Target, a sensory transduction regulator from Desulfovibrio: MTTEELQKILQTEGYIAHVDDDGDLTFKAQGRTLYMTLSEDDPTYLRIFTDLTVPADKADELAVLREGNRLECKLKCVKCMLLDQDEERYFIRVAIECFSDTEILEEEITRYIDIVCAAHFELGQTLLM

Starting design, an 87-residue minibinder: SILEQGKQAVKDILKEQKLKPGEEAEKQLGEVLEKFDAQYKKTGDLDGALKNFVKNLQMVLAKNFADLDFDKFMEQMPKFVKEVKSQ

The site combines a target helix carrying His120, Phe121, Gly124 and Gln125, the nearby Met129, and a loop at Gln30 and Gly31 that leads into a strand at Arg32. From binder helix 3, Val54, Lys55 and Gln58 gather around target Phe121. From binder helix 4, Phe70 spans the target's loop and helix, while Met74, Met77 and Pro78 meet target Met129.

Every structure and effect here is computed, with no input from binding experiments.

## Design 1: L68V

Binder Leu68, in the loop before helix 4, rests against target Gly31. With valine, predicted binding is reduced. Val68 only grazes target Lys28 and Gly31, and binder Met74 loses contact with target Phe121. Valine is probably too short to reach the target loop well.

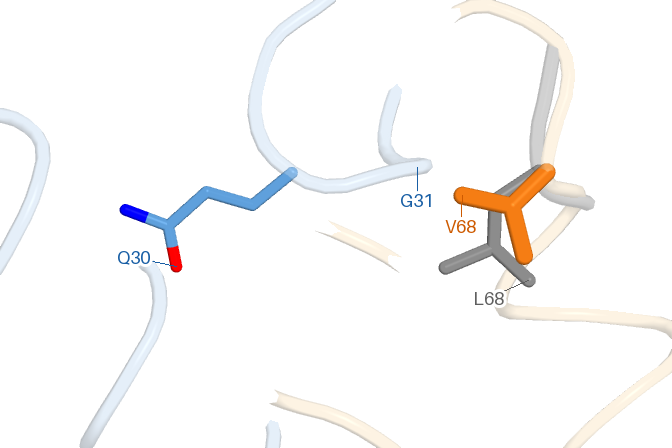
L68V beside target Gln30 and Gly31, with the old side chain gray, the new one orange and target residues blue. These views use one predicted model apiece and draw its polar contacts as dashes; the discussion ignores those that don't recur across predictions.

## Design 2: E26K

Glu26, in binder helix 2, has no consistent contact with the target. The charge reversal is predicted to be neutral and is not kept. Lys26 finds no partner either, which suggests that the position is too far from the site to matter.

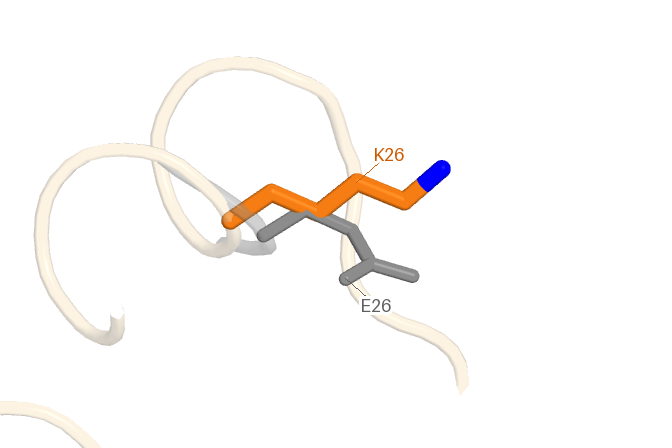
E26K, with no target residue near enough to draw.

## Design 3: F73Y

Phe73, in binder helix 4, just brushes target Phe121. Predicted binding is essentially unchanged with tyrosine, so phenylalanine stays. Tyr73 makes no lasting contact, and binder Met77 comes away from target Met129. The added hydroxyl appears to offer the interface nothing.

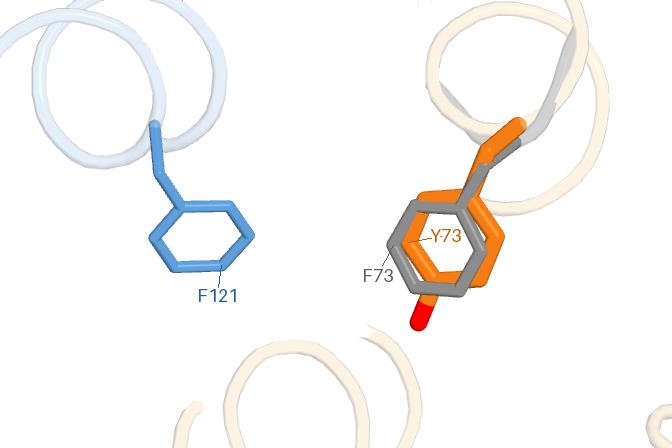
F73Y and target Phe121.

## Design 4: L68D

Aspartate replaces binder Leu68, the loop residue lying on target Gly31. The mutation is predicted to be strongly deleterious. The binder can no longer be placed reliably on the target, so its new contacts cannot be read. One plausible cause is the cost of stripping water from a short, charged side chain where a nonpolar one used to sit.

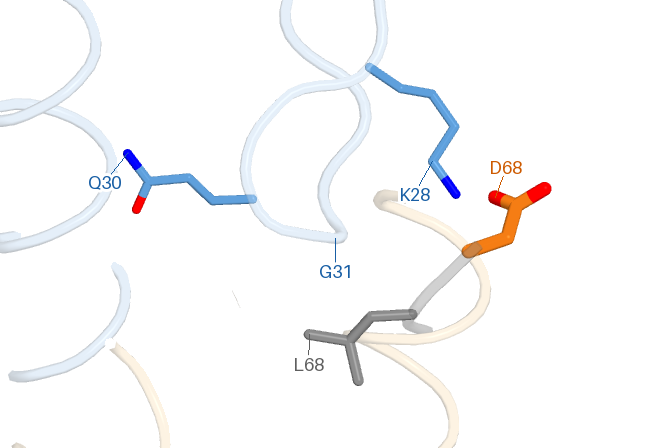
L68D laid onto the earlier design's pose, near target Lys28, Gln30 and Gly31.

## Design 5: A62K

Ala62, in binder helix 3, sits against target Gln30. With lysine, predicted affinity decreases sharply. Lys62 keeps that contact and adds a hydrogen bond to the same glutamine, but binder Met74 loses target Phe121. The long side chain may crowd a close approach, costing more than the hydrogen bond returns.

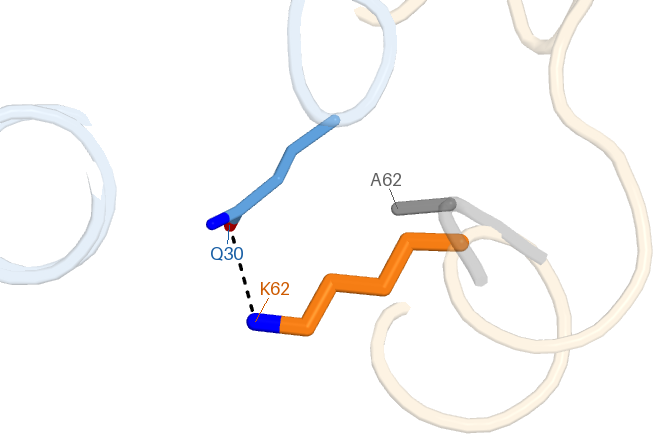
A62K next to target Gln30.

## Design 6: F70N

Phe70, in binder helix 4, touches target Gly31, Arg32, His120 and Phe121, and its backbone hydrogen-bonds to that of Gly31. Asparagine is predicted to destabilize the complex. Asn70 retains the backbone bond and the contacts with target Gly31 and Arg32, but loses His120 and Phe121. The aromatic ring's reach to the target helix therefore seems to be what is missed.

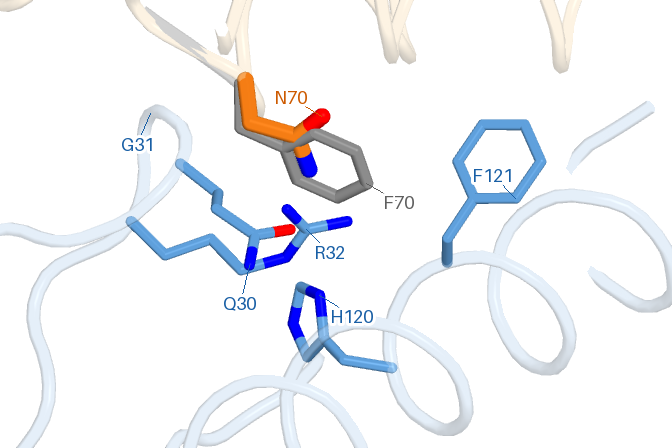
F70N among target Gln30, Gly31, Arg32, His120 and Phe121.

## Design 7: L68Y

The running best is still the starting design, whose loop residue Leu68 contacts target Gly31. Tyrosine here is predicted to be beneficial, and L68Y is carried forward. Tyr68 lies against both Gln30 and Gly31 of the target. Glycine leaves its backbone exposed, and a broad, flat ring probably covers such a surface better than leucine does.

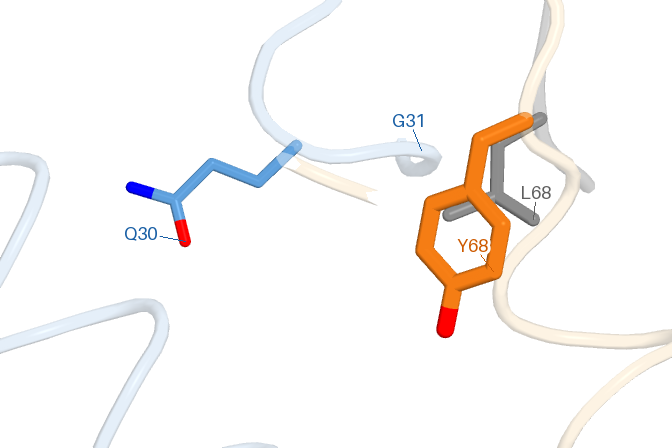
L68Y with target Gln30 and Gly31.

## Design 8: A66W

Ala66, in the same binder loop, hydrogen-bonds through its backbone to target Lys28. Tryptophan leaves predicted binding about unchanged and is not adopted. Trp66 makes the same bond and nothing more, as might be expected of a side chain that faces away from the target.

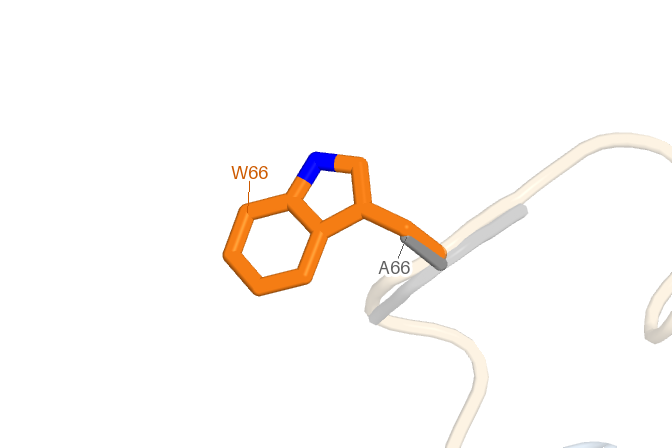
A66W, with no target residue close enough to show.

## Design 9: Y68H

Binder Tyr68 covers target Gln30 and Gly31 in the running best. Predicted affinity decreases with histidine, so tyrosine remains. His68 gives up both contacts, and its backbone instead bonds to target Lys28. Binder Gln58 also shifts a hydrogen bond from target Arg32 to the backbone of target Gln30. The smaller, more polar ring seems a poorer cover for this loop.

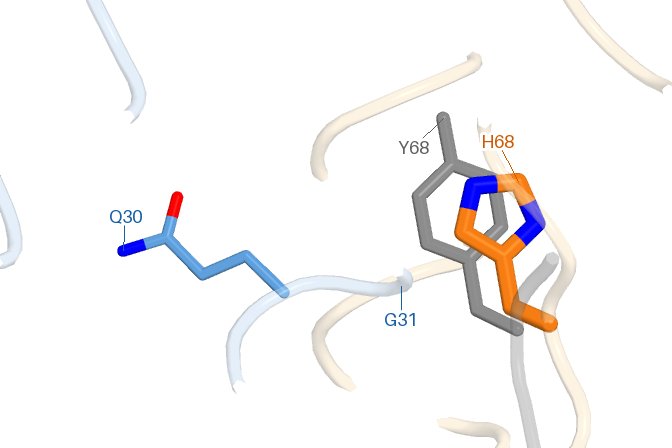
Y68H alongside target Gln30 and Gly31.

## Design 10: P78A

Pro78, within binder helix 4, leans on target Met129. Alanine is predicted to stabilize the complex, and P78A joins L68Y in the running best. Ala78 only skims target Leu128 and Met129. Elsewhere, binder Tyr68 gains a hydrogen bond to the backbone of target Gln30, and binder Gln58 loses its bond to target Arg32.

The local contacts do not explain the gain. Proline lacks the amide hydrogen needed for helical hydrogen bonding, so alanine may allow a more regular helix that sits better on the target.

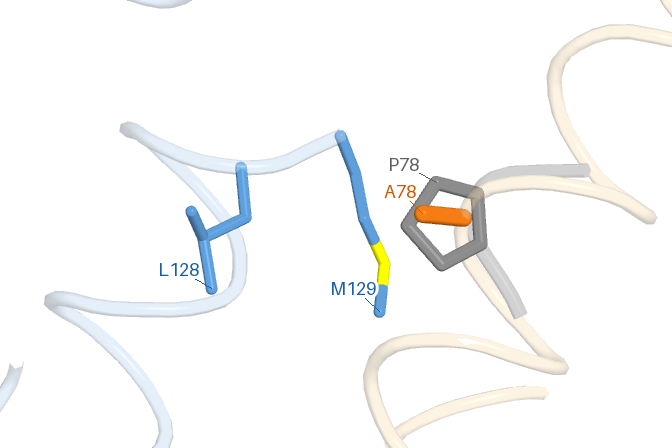
P78A near target Leu128 and Met129.

## Design 11: M74Q

Met74, in binder helix 4, now lies across target Phe121, Gly124, Gln125 and Met129. Glutamine is predicted to be deleterious. Gln74 trades those contacts for target Leu128, and binder Tyr68 loses its bond to the backbone of target Gln30. Although similar in length to methionine, the polar side chain probably suits this largely nonpolar patch poorly.

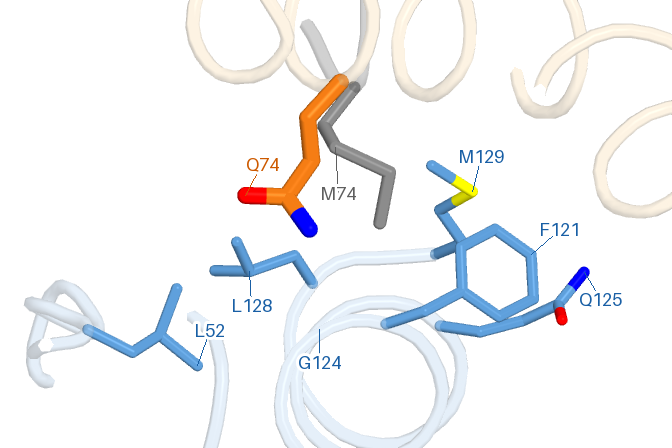
M74Q with target Leu52, Phe121, Gly124, Gln125, Leu128 and Met129.

## Design 12: M74F

Binder Met74, on that same patch, becomes phenylalanine. Predicted binding is reduced, and methionine is retained. Phe74 keeps all of methionine's partners and adds target Leu128, but binder Met77 loses target Met129. A rigid ring may displace its neighbors where a flexible chain adapts to them, so touching more residues need not mean a better fit.

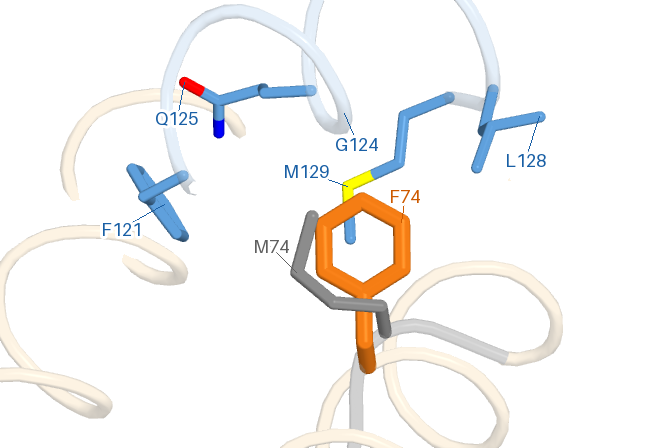
M74F with target Phe121, Gly124, Gln125, Leu128 and Met129.

## Design 13: A66R

In the current running best, binder loop residue Ala66 has no persistent target contact. Arginine is predicted to be neutral and is not carried forward. Arg66 hydrogen-bonds to the backbone of target Gly14, and its own backbone pairs with that of target Gly31. These bonds may do no more than repay the cost of displacing water and ordering a flexible residue.

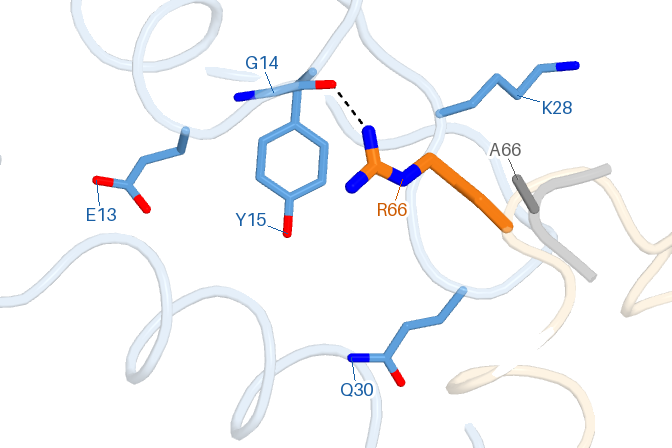
A66R near target Glu13, Gly14, Tyr15, Lys28 and Gln30.

## Design 14: Q58W

Gln58, in binder helix 3, rests on target Phe121. Tryptophan is predicted to destabilize the complex. Trp58 keeps that contact and also reaches target Ala118, so the contacts give no clear reason for the loss. The bulky double ring may fit awkwardly beside the target's polar Gln30 and Arg32.

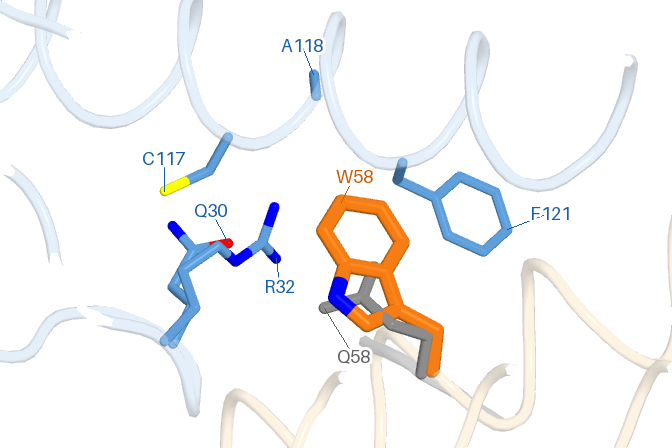
Q58W among target Gln30, Arg32, Cys117, Ala118 and Phe121.

## Design 15: Q58Y

Binder Gln58, still against target Phe121, becomes tyrosine. Predicted affinity increases, and Q58Y enters the running best. Tyr58 contacts target Phe121 and Arg32 and hydrogen-bonds to target Gln30 and Arg32. Tyrosine likely suits this mixed surface because it pairs a ring for packing with a hydroxyl that makes bonds tryptophan does not.

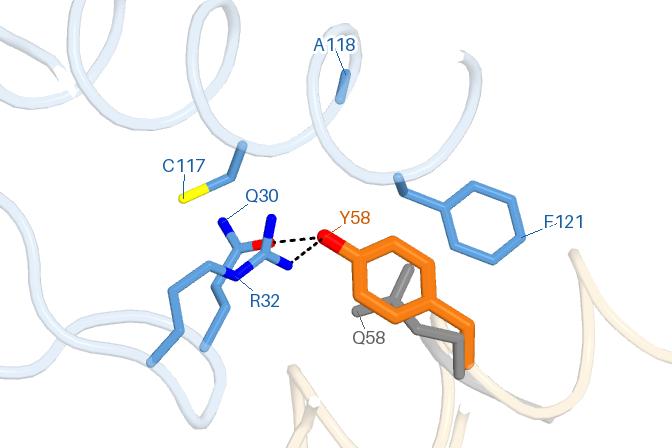
Q58Y among target Gln30, Arg32, Cys117, Ala118 and Phe121.

## Design 16: A62R

Ala62 of binder helix 3 remains in contact with target Gln30. Arginine is predicted to be deleterious, and alanine stays. Arg62 still touches that glutamine, but binder Tyr58 no longer lies against target Arg32. As with lysine, a long cationic side chain here seems to disturb other contacts, though the two designs do not separate size from charge.

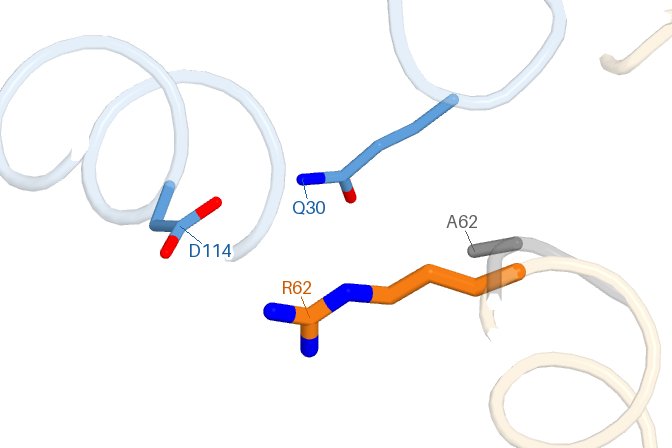
A62R near target Gln30 and Asp114.

## The resulting binder

The overall best design carries Q58Y, L68Y and P78A, and its predicted binding is greatly improved over the start, with a confidently modelled interface.

Final sequence: SILEQGKQAVKDILKEQKLKPGEEAEKQLGEVLEKFDAQYKKTGDLDGALKNFVKNLYMVLAKNFADYDFDKFMEQMAKFVKEVKSQ

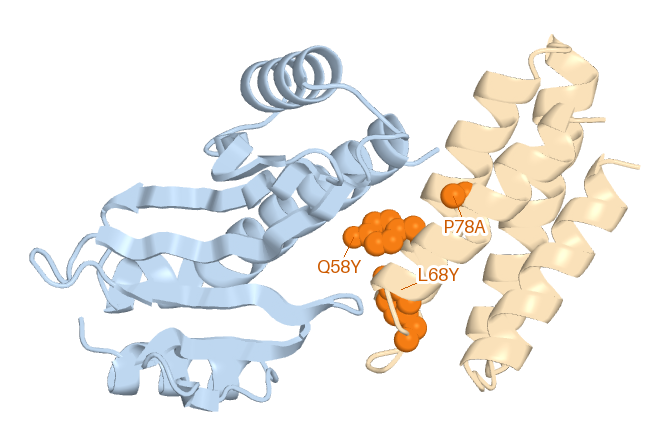
The whole final complex, with the target pale blue, the binder pale orange and the side chains of Q58Y, L68Y and P78A as orange spheres.

## What the predictions favor

The predictions favor a binder that surrounds target Phe121 and Met129 with nonpolar surface while also holding the stretch from Gln30 to Arg32. On the binder, aromatic Phe70 and Tyr58 bridge the two regions, with the tyrosine adding side-chain hydrogen bonds. Position 74 does best with flexible, nonpolar methionine, and position 68 with a tyrosine laid over target Gln30 and Gly31. Alanine is preferred at 62, close to the target loop, and over proline at 78 in helix 4. Binder Lys51, Val54, Lys55 and Met77 also line the interface, but their preferences are untested.

On the binder, the predictions argue against smaller or charged residues at 68, long cationic ones at 62, polar amides at 70 or 74, and the extra bulk of Phe74 or Trp58. The mutations tried at 26, 66 and 73 make little difference. Added hydrogen bonds or contacts are not enough in themselves, and appear to help when the side chain also fits the space and leaves the neighboring packing intact.